A binder for this site has to cover exposed aromatic side chains while also accommodating the acidic and basic groups around them. The site belongs to a BolA family transcriptional regulator from Bacteria candidate phyla, and it spans strands, an adjoining loop and parts of nearby helices.

Target sequence: MHEDKVAEIQDYLVRRIPDVRVTSHFDFDRDAQRFRIRHGRMATHILFVDEAAVNHHSRDELIHLLDKAVHHLRLTAPEVQVRLTTHGVSVQQAEV

Starting design, a 63-residue minibinder: NEVYLELPGYEPFWAPPRYIEKMKEALRKYERMEKNGVPMTPREQKLYKIAKMIDQALKELAQ

Co-folded model of the target and the binder:
Amino acid sequence: MHEDKVAEIQDYLVRRIPDVRVTSHFDFDRDAQRFRIRHGRMATHILFVDEAAVNHHSRDELIHLLDKAVHHLRLTAPEVQVRLTTHGVSVQQAEV
Amino acid sequence: NEVYLELPGYEPFWAPPRYIEKMKEALRKYERMEKNGVPMTPREQKLYKIAKMIDQALKELAQ
Repeated sequence: MHEDKVAEIQDYLVRRIPDVRVTSHFDFDRDAQRFRIRHGRMATHILFVDEAAVNHHSRDELIHLLDKAVHHLRLTAPEVQVRLTTHGVSVQQAEV
Repeated sequence: NEVYLELPGYEPFWAPPRYIEKMKEALRKYERMEKNGVPMTPREQKLYKIAKMIDQALKELAQ
């Protein structure tokens, strides 16, 4: 994933989700960028964007998948994780 | 046995042992690329720098 792609995804999330702060770091275990999406002090959602997914999908496909991912994030509980893969968007319950 | 990592420019996070294991595998790969003169993309250069920061932080915690 090009470094400017990380910034682009972060900017997209901030524009599409009202009143959020977004931070990220690379997850070496998942080979994915882990985005933390904070809604003030109440809720944190996690989006993983696989390194391979950014390289695999066209820009238009990535935008559509990000929009789908945002849709899932807005409908799920904070313990639910969303992951953008080469196969699309998957939703996974975080372990407690 | 997670490790709390505070890295300059990044929000702190808890790293499980598997994260550390995979980070060290990546660090060894990047070190071999550097030694052998294999060019790295800007993304790879960034990740190499991050892996080195984590490795250094782990060494300091072990003291």

In the starting complex, two binder helices gather around the target's F26 and F28, and a binder strand meets its H25. Salt bridges reach the target's acidic E3, D29 and E51 and its basic R36 and R38. All structures and outcomes described here are computed predictions, with no experimental test behind them. Each trial edits the working design, meaning the best one so far, and is compared with it.

## Trial 1: F13Q

F13, on the binder's second strand, rests against target H25. With F13Q, predicted affinity falls sharply, and the binder can no longer be placed reliably. A flexible, polar amide is probably a poor substitute for a broad nonpolar surface against the histidine ring. F13 stays.

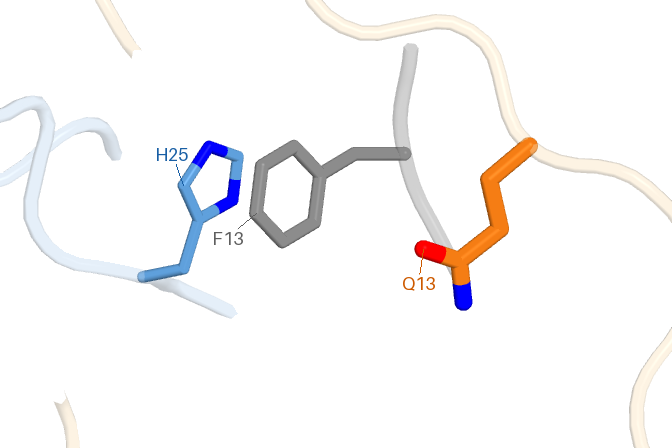
F13Q overlaid on the earlier pose beside target H25, with the old side chain gray, the new one orange and target residues blue. Only one of the repeated predictions is pictured each time, with dashes for its possible hydrogen bonds; the text counts only contacts that most of the models share.

## Trial 2: R43Y

R43Y replaces an arginine in the binder's second helix that forms salt bridges with target E3 and E51 and hydrogen bonds with Q33 and the M1 backbone. The modelled interface deteriorates severely, leaving no dependable pose. Tyrosine lacks the positive charge and multiple donors that this polar patch appears to need, and the edit is dropped.

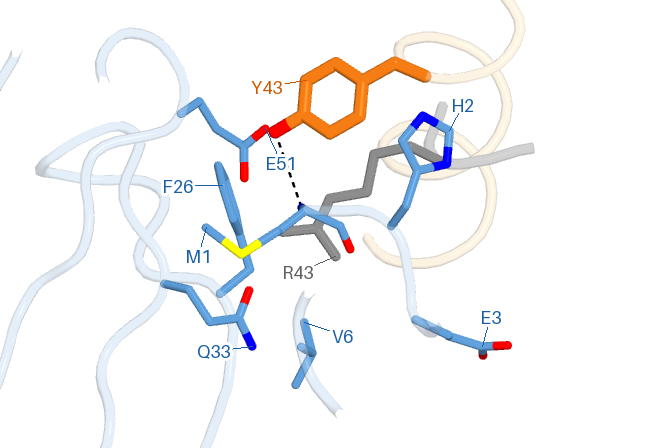
R43Y among target residues including M1, E3, Q33 and E51.

## Trial 3: K22R and K46Q

K22R changes a lysine in the binder's first helix that lies against target F28 and D29, while K46Q changes one in the second helix that pairs with target E3. The modelled interaction gets stronger, and both edits enter the working design.

R22 keeps the lysine's partners, whereas Q46 only grazes E3. Elsewhere, binder E11 settles against target T23, and binder R43 gains packing with target E51 but loses its salt bridge to E3. Arginine's flat, charged end may suit a ring next to a carboxylate, although neither edit can be credited alone.

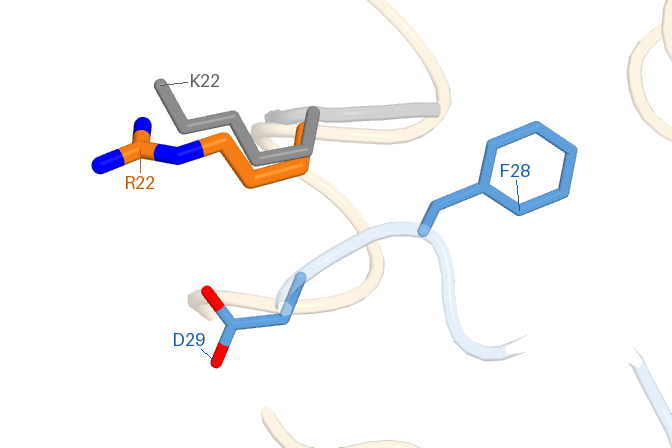
K22R beside target F28 and D29.

## Trial 4: Y19R and I50W

Y19R replaces a first-helix tyrosine that hydrogen-bonds to the backbone of target F26 and contacts D27 and F28. I50W enlarges a second-helix residue that also touches F28. Together they make predicted affinity fall steeply, and neither is kept. No reliable pose emerges, so the cause could be loss of the tyrosine's fit, crowding by tryptophan, or both.

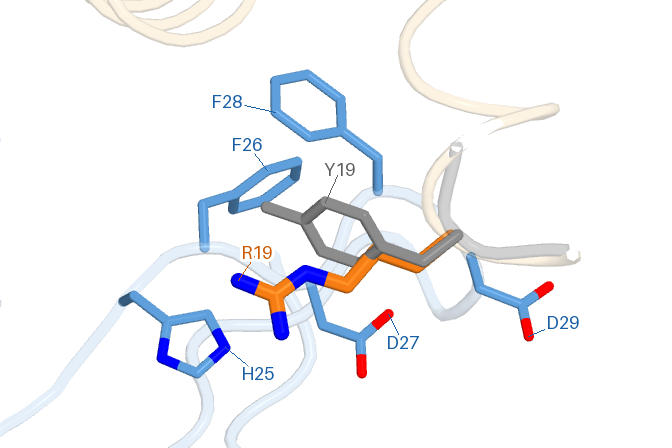
Y19R overlaid on the earlier pose, with target H25 through D29.

## Trial 5: R18H

R18H shortens a side chain in the binder's first helix that leans on target D29 and forms a salt bridge with it. The modelled interaction becomes much weaker, and the binder's placement is uncertain. Histidine, mostly uncharged at neutral pH, probably offers neither the reach nor the charge to hold the aspartate. R18 is retained.

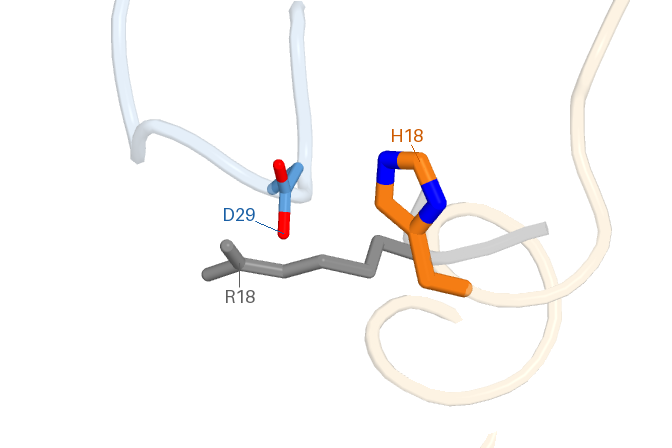
R18H beside target D29.

## Trial 6: Y19L

Y19L alone alters the binder tyrosine that lies over target D27 and F28 and bonds to the F26 backbone. A large fall in predicted affinity follows, with no trustworthy pose, and the edit is discarded. Leucine is hydrophobic but has neither ring nor hydroxyl, which suggests that nonpolar character is insufficient here.

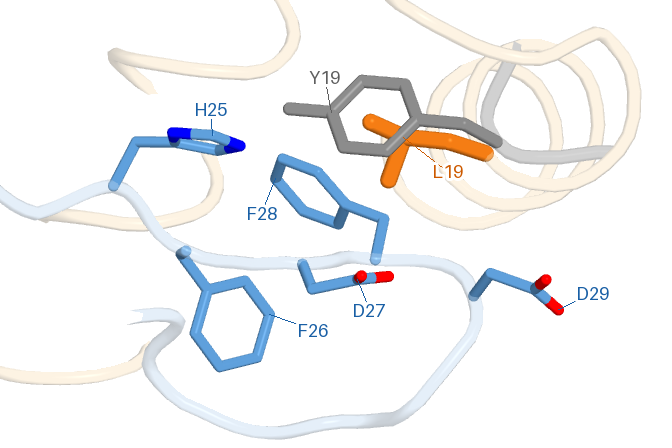
Y19L superimposed on the earlier pose, with target H25 through D29.

## Trial 7: R22H

Binder R22 spans target F28 and D29, and R22H puts a compact ring in its place. The modelled interface deteriorates greatly, so arginine stays. The new contacts cannot be assigned, but lysine and arginine both reach these partners, pointing to a preference for a long, positively charged side chain.

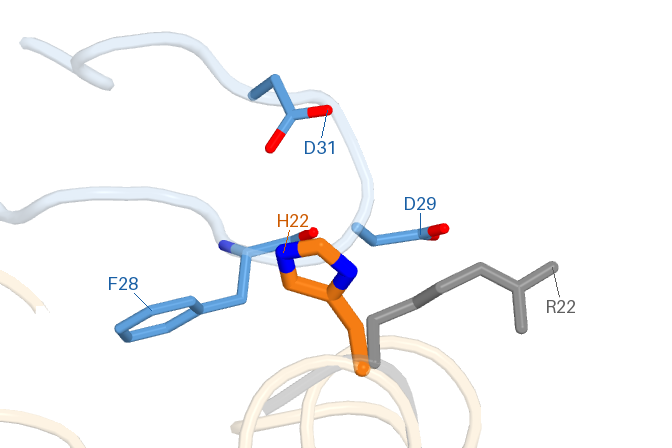
R22H overlaid on the earlier pose, with target F28, D29 and D31.

## Trial 8: F13L

F13L exchanges the binder ring next to target H25 for a branched aliphatic group. Predicted affinity falls far below that of the working design, and no convincing pose remains. As with glutamine, the loss of a flat face against the histidine may be responsible. The edit is set aside.

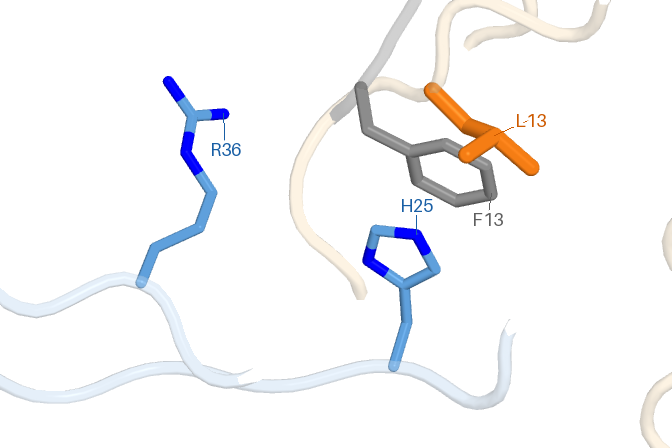
F13L near target H25 and R36.

## Trial 9: E11R and I50K

E11R reverses the charge of a binder loop residue that hydrogen-bonds to target T23 and pairs with R38. I50K introduces a charge where isoleucine touches target F28. The modelled interaction gets far weaker, without a settled pose, and both edits are dropped. Arginine could be repelled by the target's basic patch, and lysine could be costly to bury beside a ring; this trial cannot separate the two.

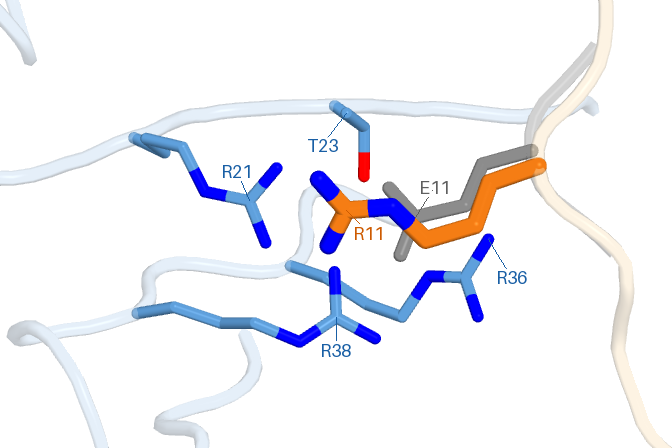
E11R overlaid on the earlier pose, with target R21, T23, R36 and R38.

## Trial 10: R22K and L47F

R22K restores the binder's starting lysine beside target F28 and D29, and L47F enlarges the second-helix leucine that contacts target F26. The modelled interface deteriorates drastically, and the pair is rejected. With the binder's position unresolved, crowding at F26 is only a plausible explanation. Lysine supports a pose in the starting design, but losing arginine may contribute too.

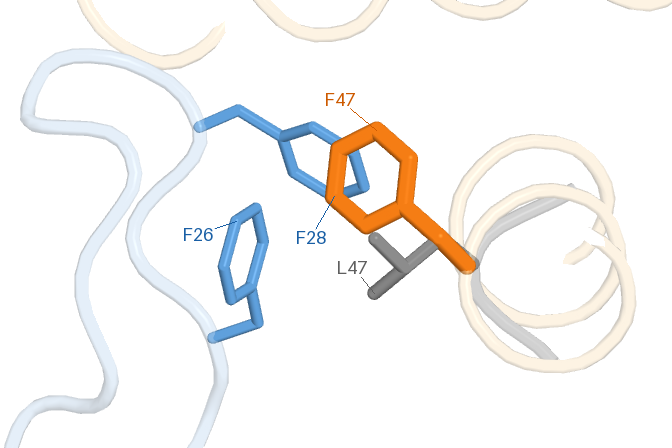
L47F superimposed on the earlier pose, with target F26 and F28.

## Trial 11: F13Y and I54F

F13Y adds a hydroxyl to the binder ring at target H25, while I54F replaces a second-helix isoleucine touching target F28. Predicted affinity falls heavily, and neither edit is carried forward. There is no secure pose to inspect. Both side chains grow, and either might exceed the available space.

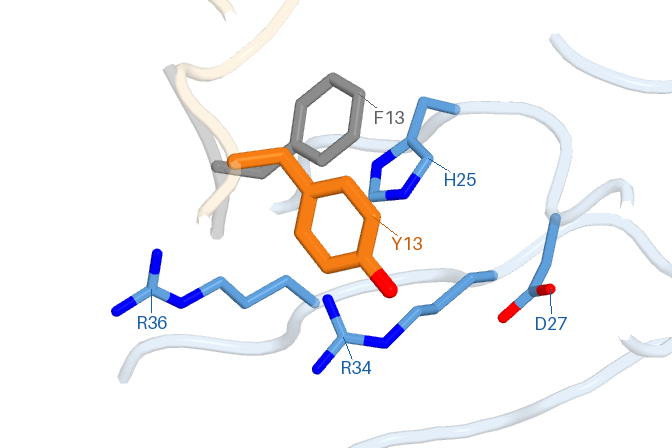
F13Y near target H25, D27, R34 and R36.

## Trial 12: Y19K

Y19K puts a flexible amine where the binder's tyrosine meets target D27, F28 and the F26 backbone. The result is a much weaker modelled interaction with no well-defined pose, so Y19 remains. Lysine can donate hydrogen bonds, but it probably cannot reproduce a donor held in position by a rigid, well-packed ring.

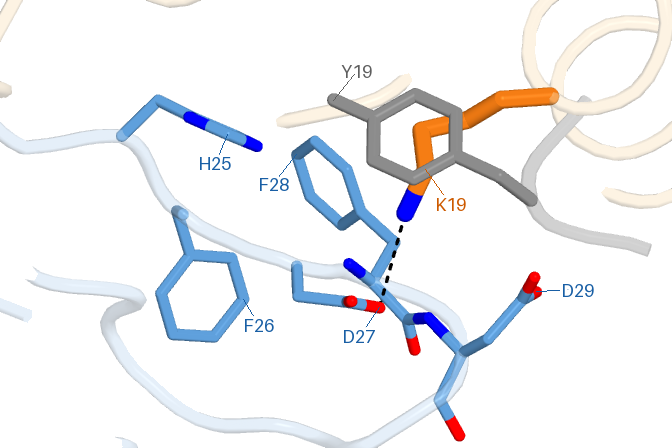
Y19K beside target H25 through D29.

## Trial 13: Y19N and A51Y

Y19N shortens the binder residue that contacts target F26 through F28, and A51Y enlarges a second-helix alanine that just brushes F28. The modelled interface deteriorates sharply, the pose becomes unreliable, and both edits are discarded. Asparagine may fall short of the target backbone, while tyrosine may not fit in alanine's space.

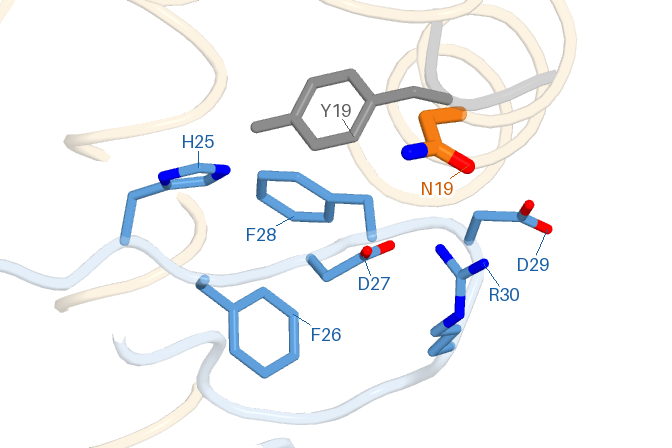
Y19N overlaid on the earlier pose, with target H25 through R30.

## Trial 14: Y4L

Y4L changes a residue on the binder's first strand that has no consistent contact with the target. Predicted affinity rises, and the edit joins the working design. L4 makes no lasting contact either, so the contacts do not explain the gain. An effect on the binder's own fold is possible.

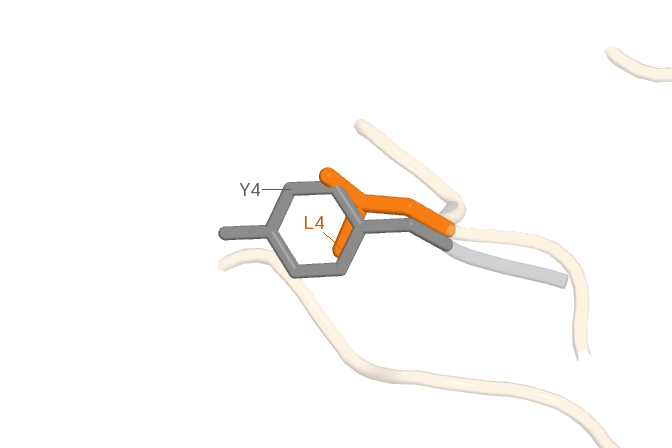
Y4L, with no target residue close enough to be drawn.

## Trial 15: I50F

I50F places an aromatic ring on the binder's second helix, where isoleucine touches only target F28. The modelled interface improves, and the edit is kept.

F50 maintains the F28 contact and extends to target H25 and F26. Its broader surface probably covers this aromatic stretch more completely. The earlier losses with tryptophan and lysine each involved a second edit, so they were not evidence that this position requires isoleucine.

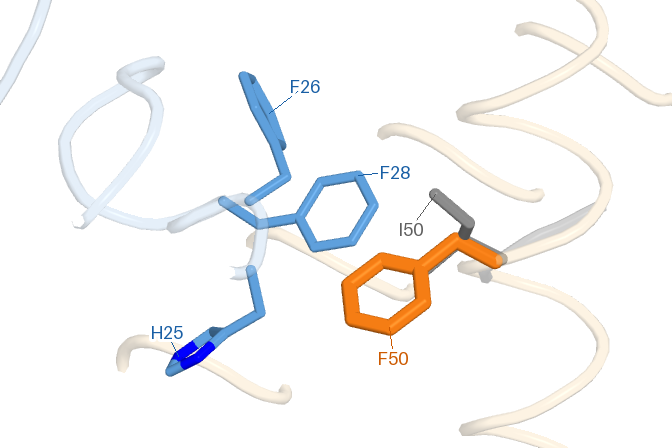
I50F with target H25, F26 and F28.

## Trial 16: F13V

F13V reduces the binder side chain at target H25, now in a design carrying L4 and F50. The modelled interaction gets weaker, and F13 is retained. Valine still touches H25 but presumably covers less of it. The loss is milder than with glutamine or leucine, though the changed background prevents a direct ranking; F50 may cushion it by also contacting H25.

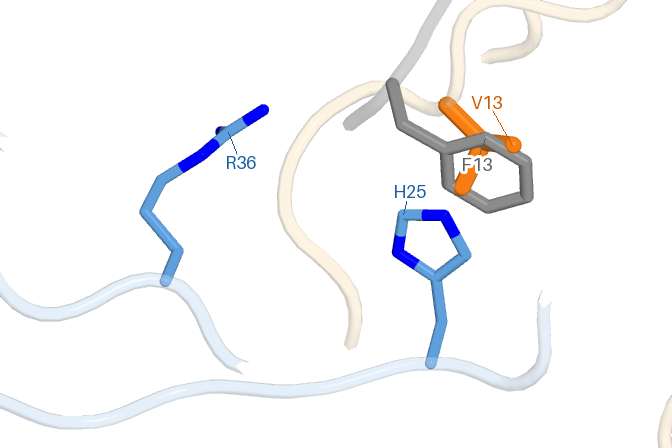
F13V near target H25 and R36.

## Trial 17: M23R

M23R replaces a methionine in the binder's first helix that sits against target F28. Predicted affinity falls steeply, no credible pose is found, and the edit is dropped. A likely cost is forcing a charged group into the nonpolar cluster around that ring.

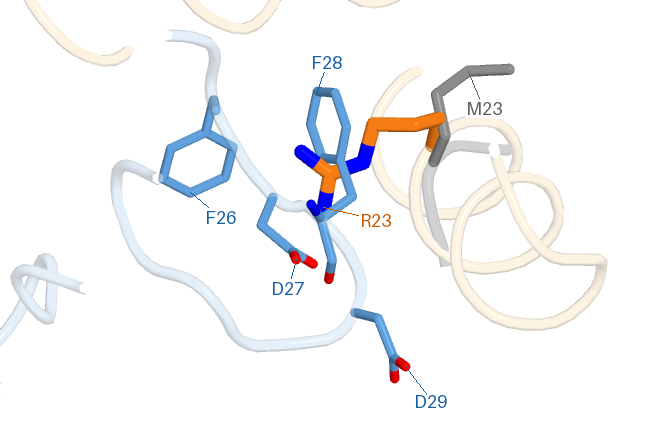
M23R superimposed on the earlier pose, with target F26 through D29.

## The final design

The best design overall carries Y4L, K22R, K46Q and I50F. Its predicted affinity is far above that of the start, and its interface is modelled with confidence.

Final sequence: NEVLLELPGYEPFWAPPRYIERMKEALRKYERMEKNGVPMTPREQQLYKFAKMIDQALKELAQ

In this complex, binder Y10 also contacts target H25, binder A51 rests on target F28, and binder Q46 hydrogen-bonds to target E3.

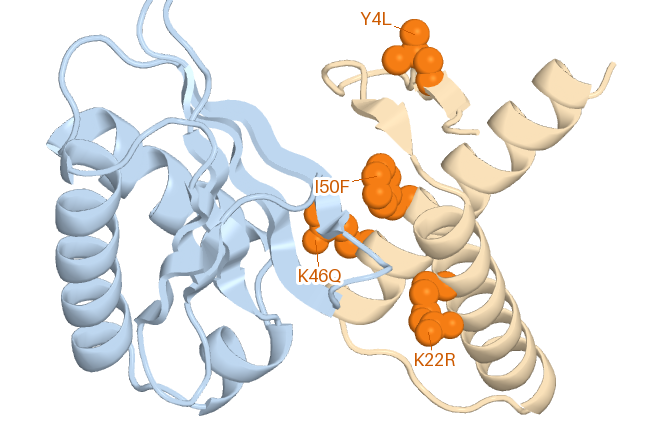
The final complex, with the target pale blue, the binder pale orange and side chains that differ from the start as orange spheres.

## What the target wants from a binder

The predictions favor a closely fitted, largely nonpolar cover for the target's H25, F26 and F28. Binder M23, A26, A51 and I54 surround F28, L47 meets F26, and phenylalanine at binder position 50 links all of these target rings. Phenylalanine is also preferred at binder position 13, against H25. At position 19, tyrosine combines ring packing with a hydrogen bond to the target backbone, and no tested replacement matches it.

Around this center, the favored design supplies complementary charges: binder E11 for target R36 and R38, R18 and R22 beside target D29, and R43 for target E51 and Q33. A neutral glutamine is acceptable at binder position 46.

The predictions argue against removing the rings at binder positions 13 and 19, putting a charge at 23, or trading the arginines at 18, 22 and 43 for largely neutral rings. Charge reversal at 11, lysine or tryptophan at 50, and extra bulk at 47, 51 or 54 also call for caution, although that evidence comes only from paired edits.